The target is the molybdenum metabolism regulator from Bacillaceae.

Target sequence: MNKQQFWQLIEQSNKQEEPIEWLTETLAQKEVAEIVDLEYYFQTFQQESYQSRLWAAAYLLMDGCSDDTFDYFCGWLIIQGEETFHKVLESPEYLAAYITEENLGEEGYPQNEELLTAGFDACTLKKTGDIK

Starting nanobody, numbered sequentially along the chain: EVQLVESGGGLVQPGGSLRLSCAASGRTDSPLIMGWFRQAPGKGRELVASILAEGDLTYYPDSVEGRFTISRDNAKRMVYLQMNSLRAEDTAVYYCAALTTYTSRHEYDYWGQGTQVTVSS

Computed backbone of the complex, before any changes:
């Protein structure tokens, strides 16, 4: 799996009723090496998100931000797709025009914890036929 | 060090308007976030508006959404709070605050001394 294929898979997941569930099930059908590549790209983009300006935007939007909730914010941001991800990293104020009720996560916050474990869950599903 | 000085508080009738100002002085470190807080007698301090130091991203709690507007003028080192449709429950001391660095504490690190706003008939 290359970088372009990573983003294509992310953007396909956004068309689904349950994006992370679909992503996990789709990954479980791939070779383990491709699941590892997806996890590598996710961690790479999450590391790129560790910037003071992005932290400030997350802090403002969520009325506070812990290390854990910042990681969930990064998951939410990555699942929005490649274009949104890069625009927000360049100019976090883009979030003011981007955010709607429809694209927020649980509790009305820009958070997605489930993306952080999608690779692990896919490997578990592949081995057992069930998510642990 | 950064010093924050609020002004513009006072007595106003219900339904009236006030504009608060916050002047920043001292070190020229750019804050990450500027905010307005208020504290009514016998209550905890609560956020009423915040704004990124760069750009137009803002936050308001439901209690003031649509009535209060935060803005800034970085050239003058000023932050403003426009308060419209004021109610008796808006009576409080209003504080300007700055979040200047990312820290593990996740708290605003500079505070003004406050300006009193009283909404009364």
């Amino acid at each position: 799996m290359n970088k372009q294929q990573f983003w294509q898979l992310i953007e396909q997941s956004n068309k689904q009723e349950e994006p992370i569930e679909w992503l996990t099930e789709t990954l479980a059908q791939k070779e383990v090496a491709e699941i590892v590549d997806l996890e590598y790209y996710f961690q790479t983009f999450q590391q790129e998100s560790y910037q003071s300006r992005l932290w400030a935007a997350a802090y403002l939007l969520m009325d506070g931000c812990s290390d854990d909730t910042f990681d969930y914010f990064c998951g939410w941001l990555i699942i929005q797709g490649e274009e949104t991800f890069h625009k927000v990293l360049e100019s976090p104020e883009y979030l003011a025009a981007y955010i709607t009720e429809e694209n927020l996560g649980e509790e009305g916050y820009p958070q997605n914890e489930e993306l952080l474990t999608a690779g692990f869950d896919a490997c578990t599903l592949k081995k057992t036929g069930d998510i642990k | 060090e950064v010093q924050l000085v609020e002004s513009g508080g006072g007595l106003v009738q219900p339904g009236g308007s006030l504009r608060l100002s916050c002047a920043a002085s001292g070190r020229t470190d750019s804050p990450l976030i500027m905010g307005w807080f208020r504290q009514a007698p016998g209550k905890g301090r609560e956020l009423v508006a915040s704004i990124l130091a760069e750009g137009d991203l803002t936050y308001y709690p439901d209690s003031v959404e649509g009535r209060f507007t935060i803005s800034r003028d970085n050239a003058k080192r000023m932050v403003y709070l426009q308060m419209n449709s004021l109610r008796a429950e808006d009576t409080a001391v209003y504080y300007c605050a700055a979040l200047t660095t990312y820290t593990s504490r996740h708290e605003y690190d500079y505070w003004g001394q406050g300006t009193q706003v009283t909404v009364s008939s």

All structures and binding outcomes here are computed predictions, with no measurements behind them.

## Candidate 1: I33H+Y102L

Following I33H+Y102L, the complex is predicted to be much less stable. In the parent sequence, I33 of CDR1 lies against target A56, Y59 and L60, while Y102 of CDR3 meets target W55 and hydrogen-bonds to D67. The variant cannot be placed reliably. Histidine brings polarity to a hydrophobic patch, and leucine lacks the ring and hydroxyl, so either could be responsible.

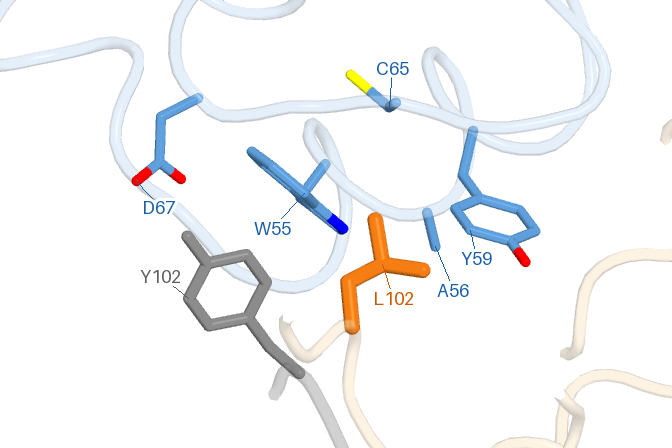
Y102L overlaid on the parent pose, with the old side chain gray, the new one orange, and target residues including W55 and D67 blue. Each close-up shows one of several predicted models, with close polar atoms joined by dashes; the text follows the consensus of the predictions, so the two can differ.

## Candidate 2: Y102W+T103G+H106K

With Y102W+T103G+H106K applied, predicted binding is enhanced. In CDR3, W102 gives up the hydrogen bond to target D67 but spreads across Y50, Q51, S52 and W55. G103 grazes the target, and K106 keeps the backbone hydrogen bond to target Y59 while losing histidine's contacts with C65 and S66. The broad indole is a plausible source of the gain, though the changes are not separated here. All three enter the parent sequence.

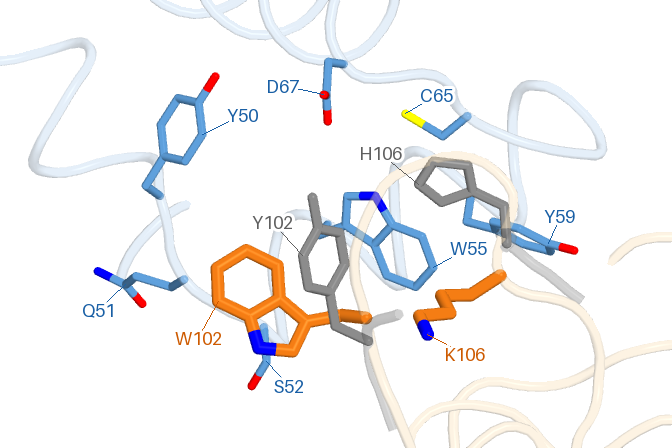
Y102W and H106K beside target Y50, Q51, S52, W55 and Y59.

## Candidate 3: L57F+G103P

If L57F+G103P were made, binding would be expected to suffer badly. In CDR2, F57 reaches target E93 but loses leucine's contact with L60, and binder Y59 also comes off L60. P103 loses glycine's light contacts and may constrain CDR3. A new contact between binder W102 and target F70 evidently does not compensate.

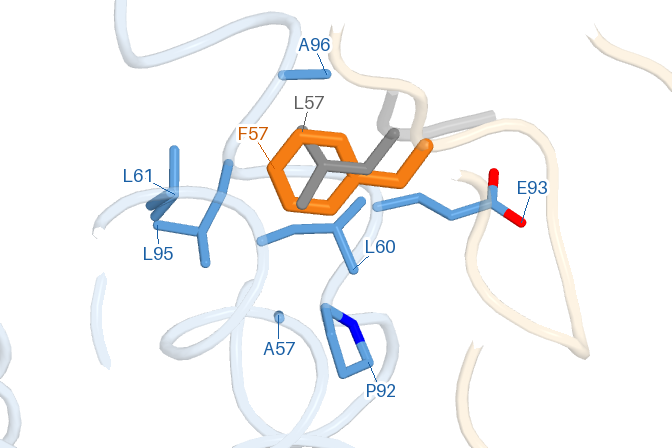
L57F among target A57, L60, L61, E93 and A96.

## Candidate 4: I33V+L99G+W102Y

For the I33V+L99G+W102Y variant, predicted affinity falls sharply relative to the parent sequence. No dependable binding geometry emerges. Each change shrinks a packing side chain: I33 on target A56, Y59 and L60, L99 of CDR3 on target W55 and Y59, and W102 on the patch around target S52. Together they probably remove too much hydrophobic surface.

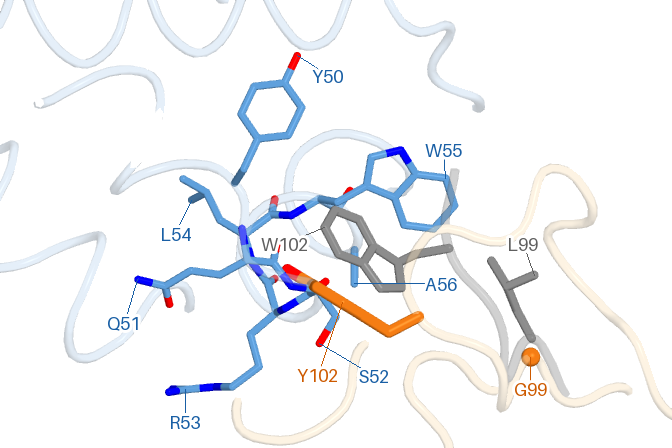
W102Y and L99G overlaid on the parent pose, near target Y50 through A56.

## Candidate 5: T100V+W102Y+G103T

Following T100V+W102Y+G103T, the modelled complex is far less stable. Binder position 100 has no persistent contact either way, and T103 only brushes target W55 and C65, as glycine does. Y102 keeps target W55 but loses Y50, Q51 and S52. That smaller footprint is the visible cost, although threonine may also restrict the loop.

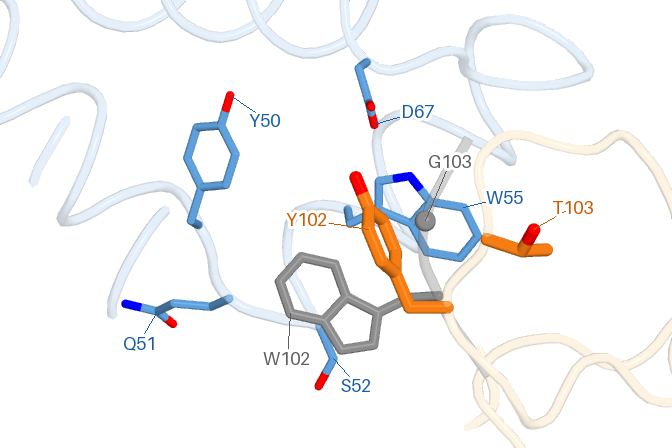
W102Y and G103T with target Y50, Q51, S52, W55 and D67.

## Candidate 6: L52M+T101L+E107F

With L52M+T101L+E107F applied, computed binding is greatly reduced. Binder L52 in CDR2 normally sits on target A56, A57 and L60, whereas T101 and E107 in CDR3 merely skim target W55 and Y59, respectively. The variant's placement is uncertain, so a poor methionine fit cannot be distinguished from crowding by the larger CDR3 residues.

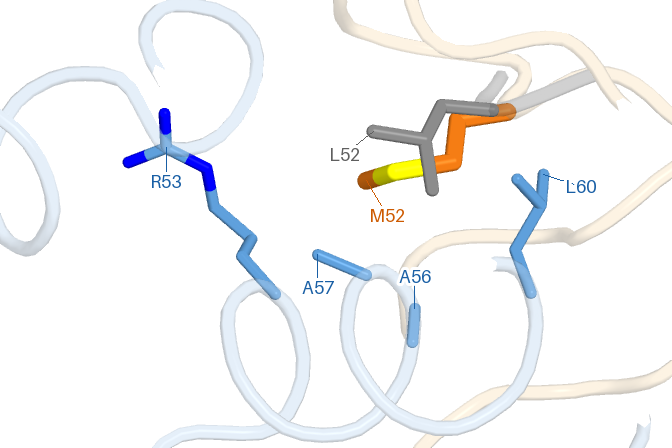
L52M overlaid on the parent pose, facing target R53, A56, A57 and L60.

## Candidate 7: L99G+G103T

If L99G+G103T were made, predicted binding would be severely compromised. The model finds no convincing pose. Glycine removes the leucine side chain that covers target W55 and Y59, plausibly leaving a cavity. However, G103T also appears in candidate 5, which fares poorly with L99 intact, so the loss cannot be assigned to L99G alone.

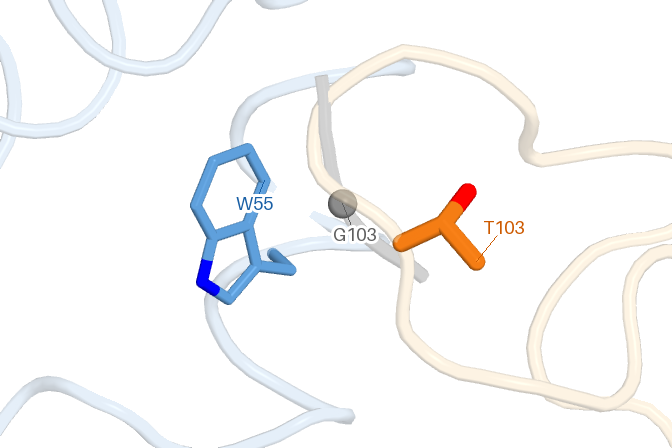
G103T near target W55.

## Candidate 8: T100V+S104G

For the T100V+S104G variant, predicted affinity rises. In CDR3, S104 rests against target S66 and D67 and hydrogen-bonds to D67; G104 bonds to D67 through its backbone. V100 still makes no lasting contact. Elsewhere, binder S50 gains target L60 and binder Y108 gains target Y59, while binder L32 leaves W55. The loop may be settling differently, and both changes are carried forward.

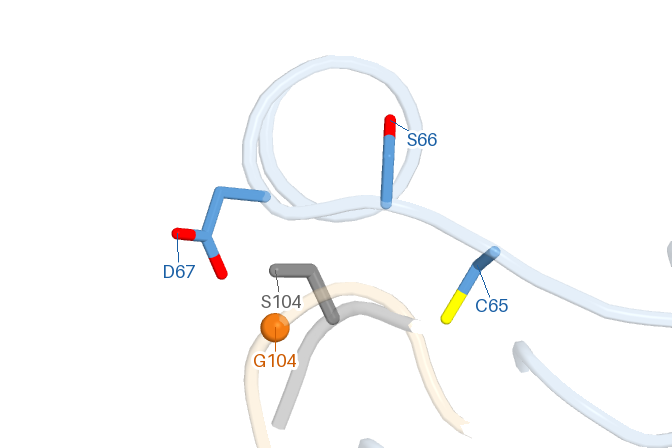
S104G beside target C65, S66 and D67.

## Candidate 9: G104F+K106P

Following G104F+K106P, the complex is predicted to be less stable. P106 preserves the contact with target W55 and the backbone hydrogen bond to target Y59, even adding packing there. F104 leans on target D67 but loses glycine's hydrogen bond. That lost bond is a reasonable suspect, though proline could also strain the loop.

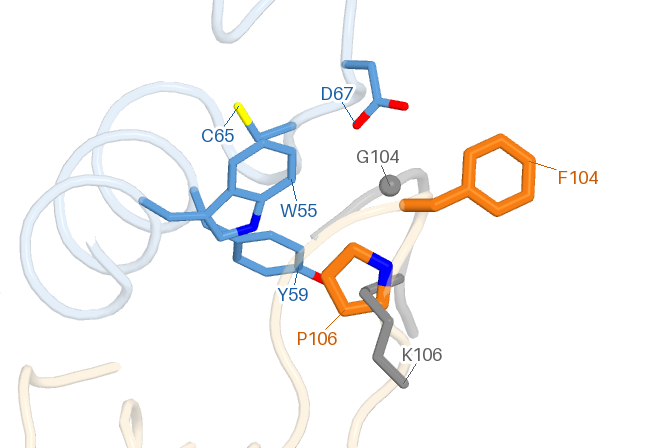
K106P and G104F with target W55, Y59, C65 and D67.

## Candidate 10: L32V

With L32V applied, expected binding is reduced. This CDR1 residue switches from target S52 to A56. Valine is shorter and branches closer to the backbone, so it presumably cannot reach S52, and it may add little at A56, which binder I33 and L52 already cover.

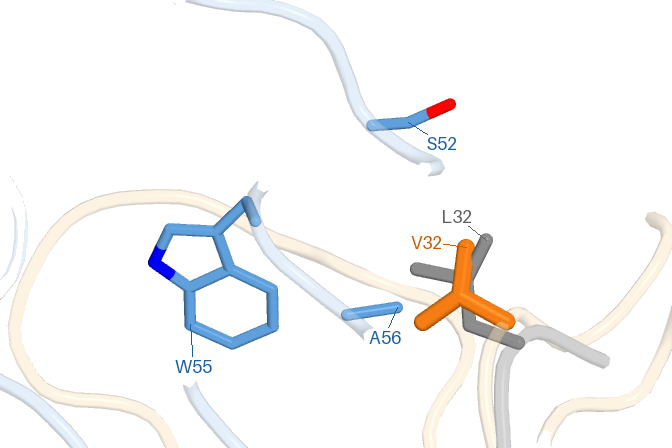
L32V near target S52, W55 and A56.

## Candidate 11: W102H

If W102H were made, binding would be expected to weaken. Histidine retains target S52 and W55 but not Y50 and Q51, and a new contact between binder L32 and target W55 does not make up the difference. This single change supports the idea that the large, less polar indole suits this patch.

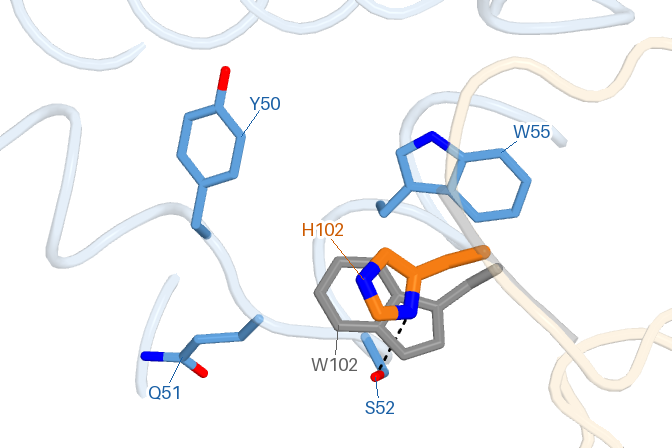
W102H against target Y50, Q51, S52 and W55.

## Candidate 12: I33F

For the I33F variant, computed affinity falls steeply. Isoleucine fits against target A56, Y59 and L60, whereas phenylalanine yields no trustworthy complex. Hydrophobicity alone is therefore insufficient: the rigid ring is probably too bulky for the space between CDR1 and the target helix.

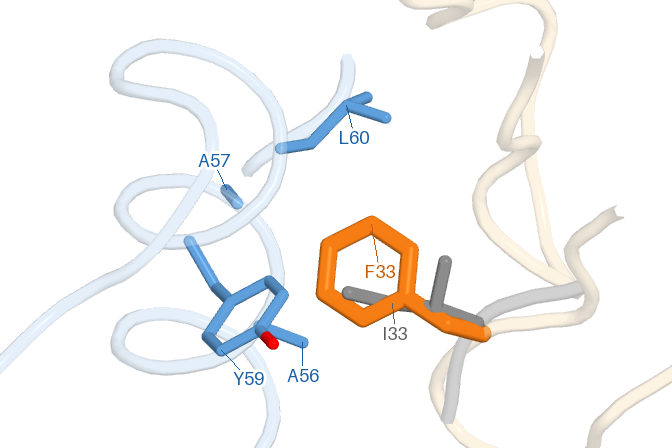
I33F overlaid on the parent pose, beside target A56, A57, Y59 and L60.

## Candidate 13: P31I

Following P31I, the modelled complex is more stable. Neither residue at this CDR1 position holds a target contact, so the contacts do not explain the gain. Replacing proline might relax the backbone leading into binder L32 and I33, but that is conjecture. I31 joins the parent sequence.

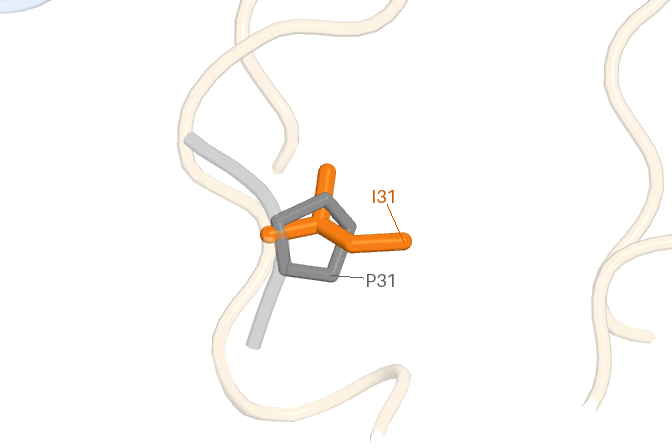
P31I, with no target residue close enough to draw.

## Candidate 14: L52I+L99M+G103A

With L52I+L99M+G103A applied, predicted binding is strongly reduced. I52 keeps target A56 and L60 but loses A57, while M99 and A103 retain their predecessors' partners. Binder S50, K106 and Y108 also lose their packing on target L60, W55 and Y59, respectively. These conservative changes together seem to disturb the fit across the interface.

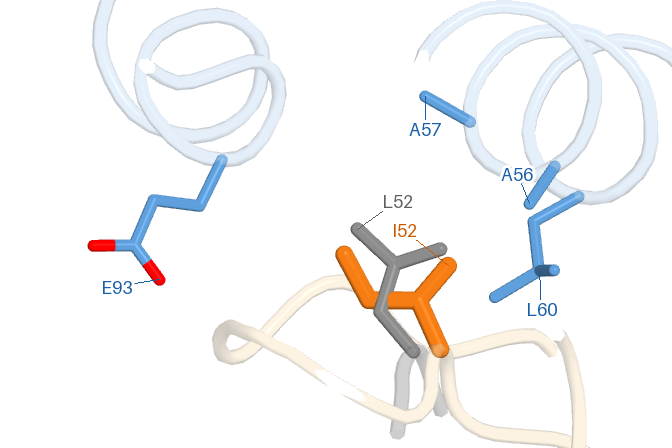
L52I with target A56, A57, L60 and E93.

## Candidate 15: E54R+L57F

If E54R+L57F were made, modelled binding would be heavily compromised. E54 in CDR2 forms a salt bridge with target R53; arginine removes it and puts like charges near each other. F57 keeps leucine's partners, but binder S50 loses target L60 and binder K106 loses W55. Charge reversal is an obvious explanation, yet both candidates containing F57 fare poorly, so its bulk may contribute.

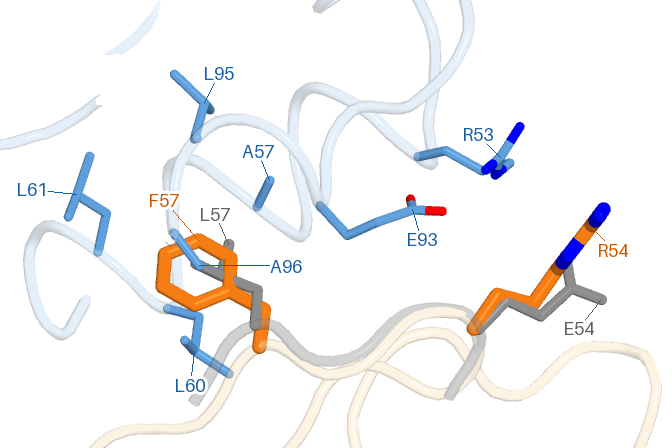
L57F and E54R near target R53, A57, L60, L61 and E93.

## Candidate 16: I33L+T101R+W102Y

For the I33L+T101R+W102Y variant, expected affinity falls far below that of the parent sequence. L33 loses target A56, Y102 loses target Y50 and Q51, and binder K106 slips off W55. R101 remains as peripheral as threonine. Reduced packing in both CDR1 and CDR3 could account for the drop.

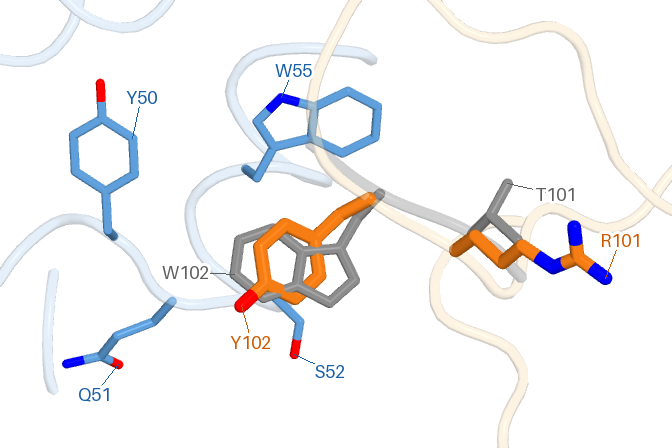
W102Y and T101R beside target Y50, Q51, S52 and W55.

## Candidate 17: L99V+W102F

Following L99V+W102F, the computed complex is much less stable. V99 still meets target W55 and Y59, but F102 misses target Y50. Although binder L32 gains W55, binder I33, Y59 and K106 lose target L60, D63 and W55, respectively. The smaller side chains may change how the nanobody seats itself.

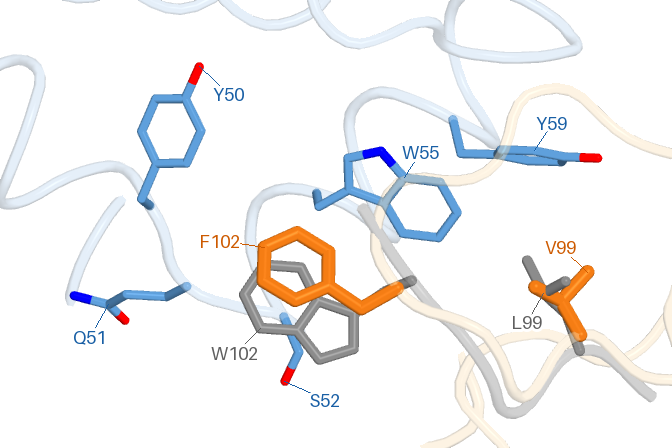
W102F and L99V with target Y50, Q51, S52, W55 and Y59.

## Candidate 18: G104R+E107M

With G104R+E107M applied, predicted binding is reduced. Despite its complementary charge, R104 only grazes target D67 and loses glycine's backbone hydrogen bond. M107 leaves target Y59. Binder G103 gains a backbone hydrogen bond to target W55, but binder S50, L57 and K106 each lose some packing. As in candidate 9, a large residue at 104 may disfavor the loop shape that glycine allows.

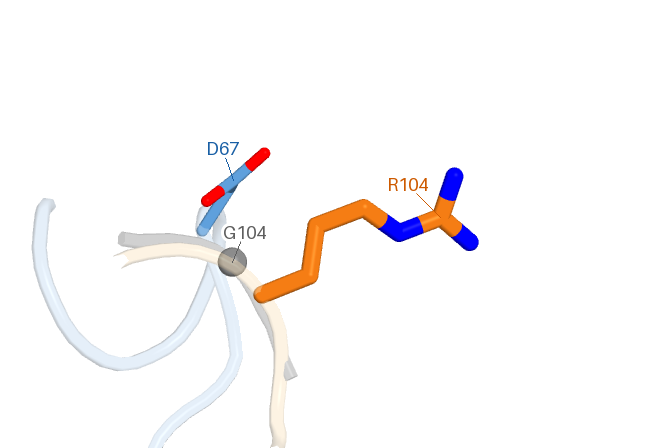
G104R beside target D67.

## What this target wants

The best design combines P31I+T100V+Y102W+T103G+S104G+H106K. It is predicted to bind far better than the starting nanobody, with a confidently modelled interface.

Final sequence: EVQLVESGGGLVQPGGSLRLSCAASGRTDSILIMGWFRQAPGKGRELVASILAEGDLTYYPDSVEGRFTISRDNAKRMVYLQMNSLRAEDTAVYYCAALVTWGGRKEYDYWGQGTQVTVSS

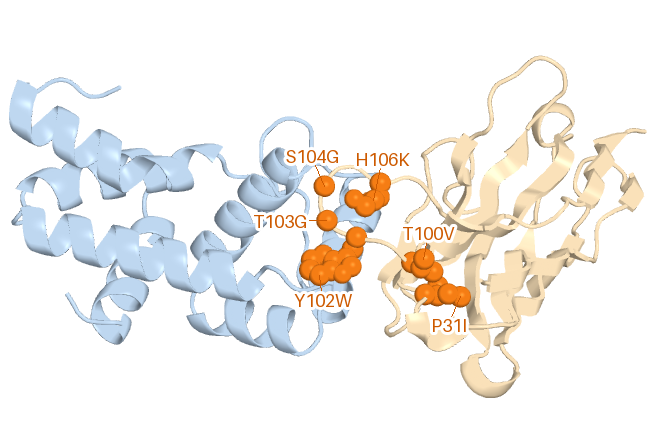
The final complex, with the target pale blue, the binder pale orange, and side chains that differ from the start as orange spheres.

The predictions favor closely fitted aliphatic side chains along the target's helical surface from W55 to L61: binder I33, L52, L57 and L99. Binder S50 and Y59 add packing on target L60, binder Y108 covers target Y59, and binder L32 reaches target S52. An acidic residue at binder 54 complements target R53.

In CDR3, they favor tryptophan at 102, the only residue tried there that spans target Y50, Q51, S52 and W55, followed by glycines at 103 and 104. Backbone hydrogen bonds link binder G104 to target D67 and binder K106 to target Y59. Binder I31 helps without a steady contact, while the separate contributions of V100, K106 and the glycines remain unresolved.

The clearest things to avoid in the binder, each tested alone, are phenylalanine at 33, valine at 32 and histidine at 102. Combined changes also argue against shrinking 99, enlarging 57, 103 or 104, reshaping 52, and reversing the charge at 54.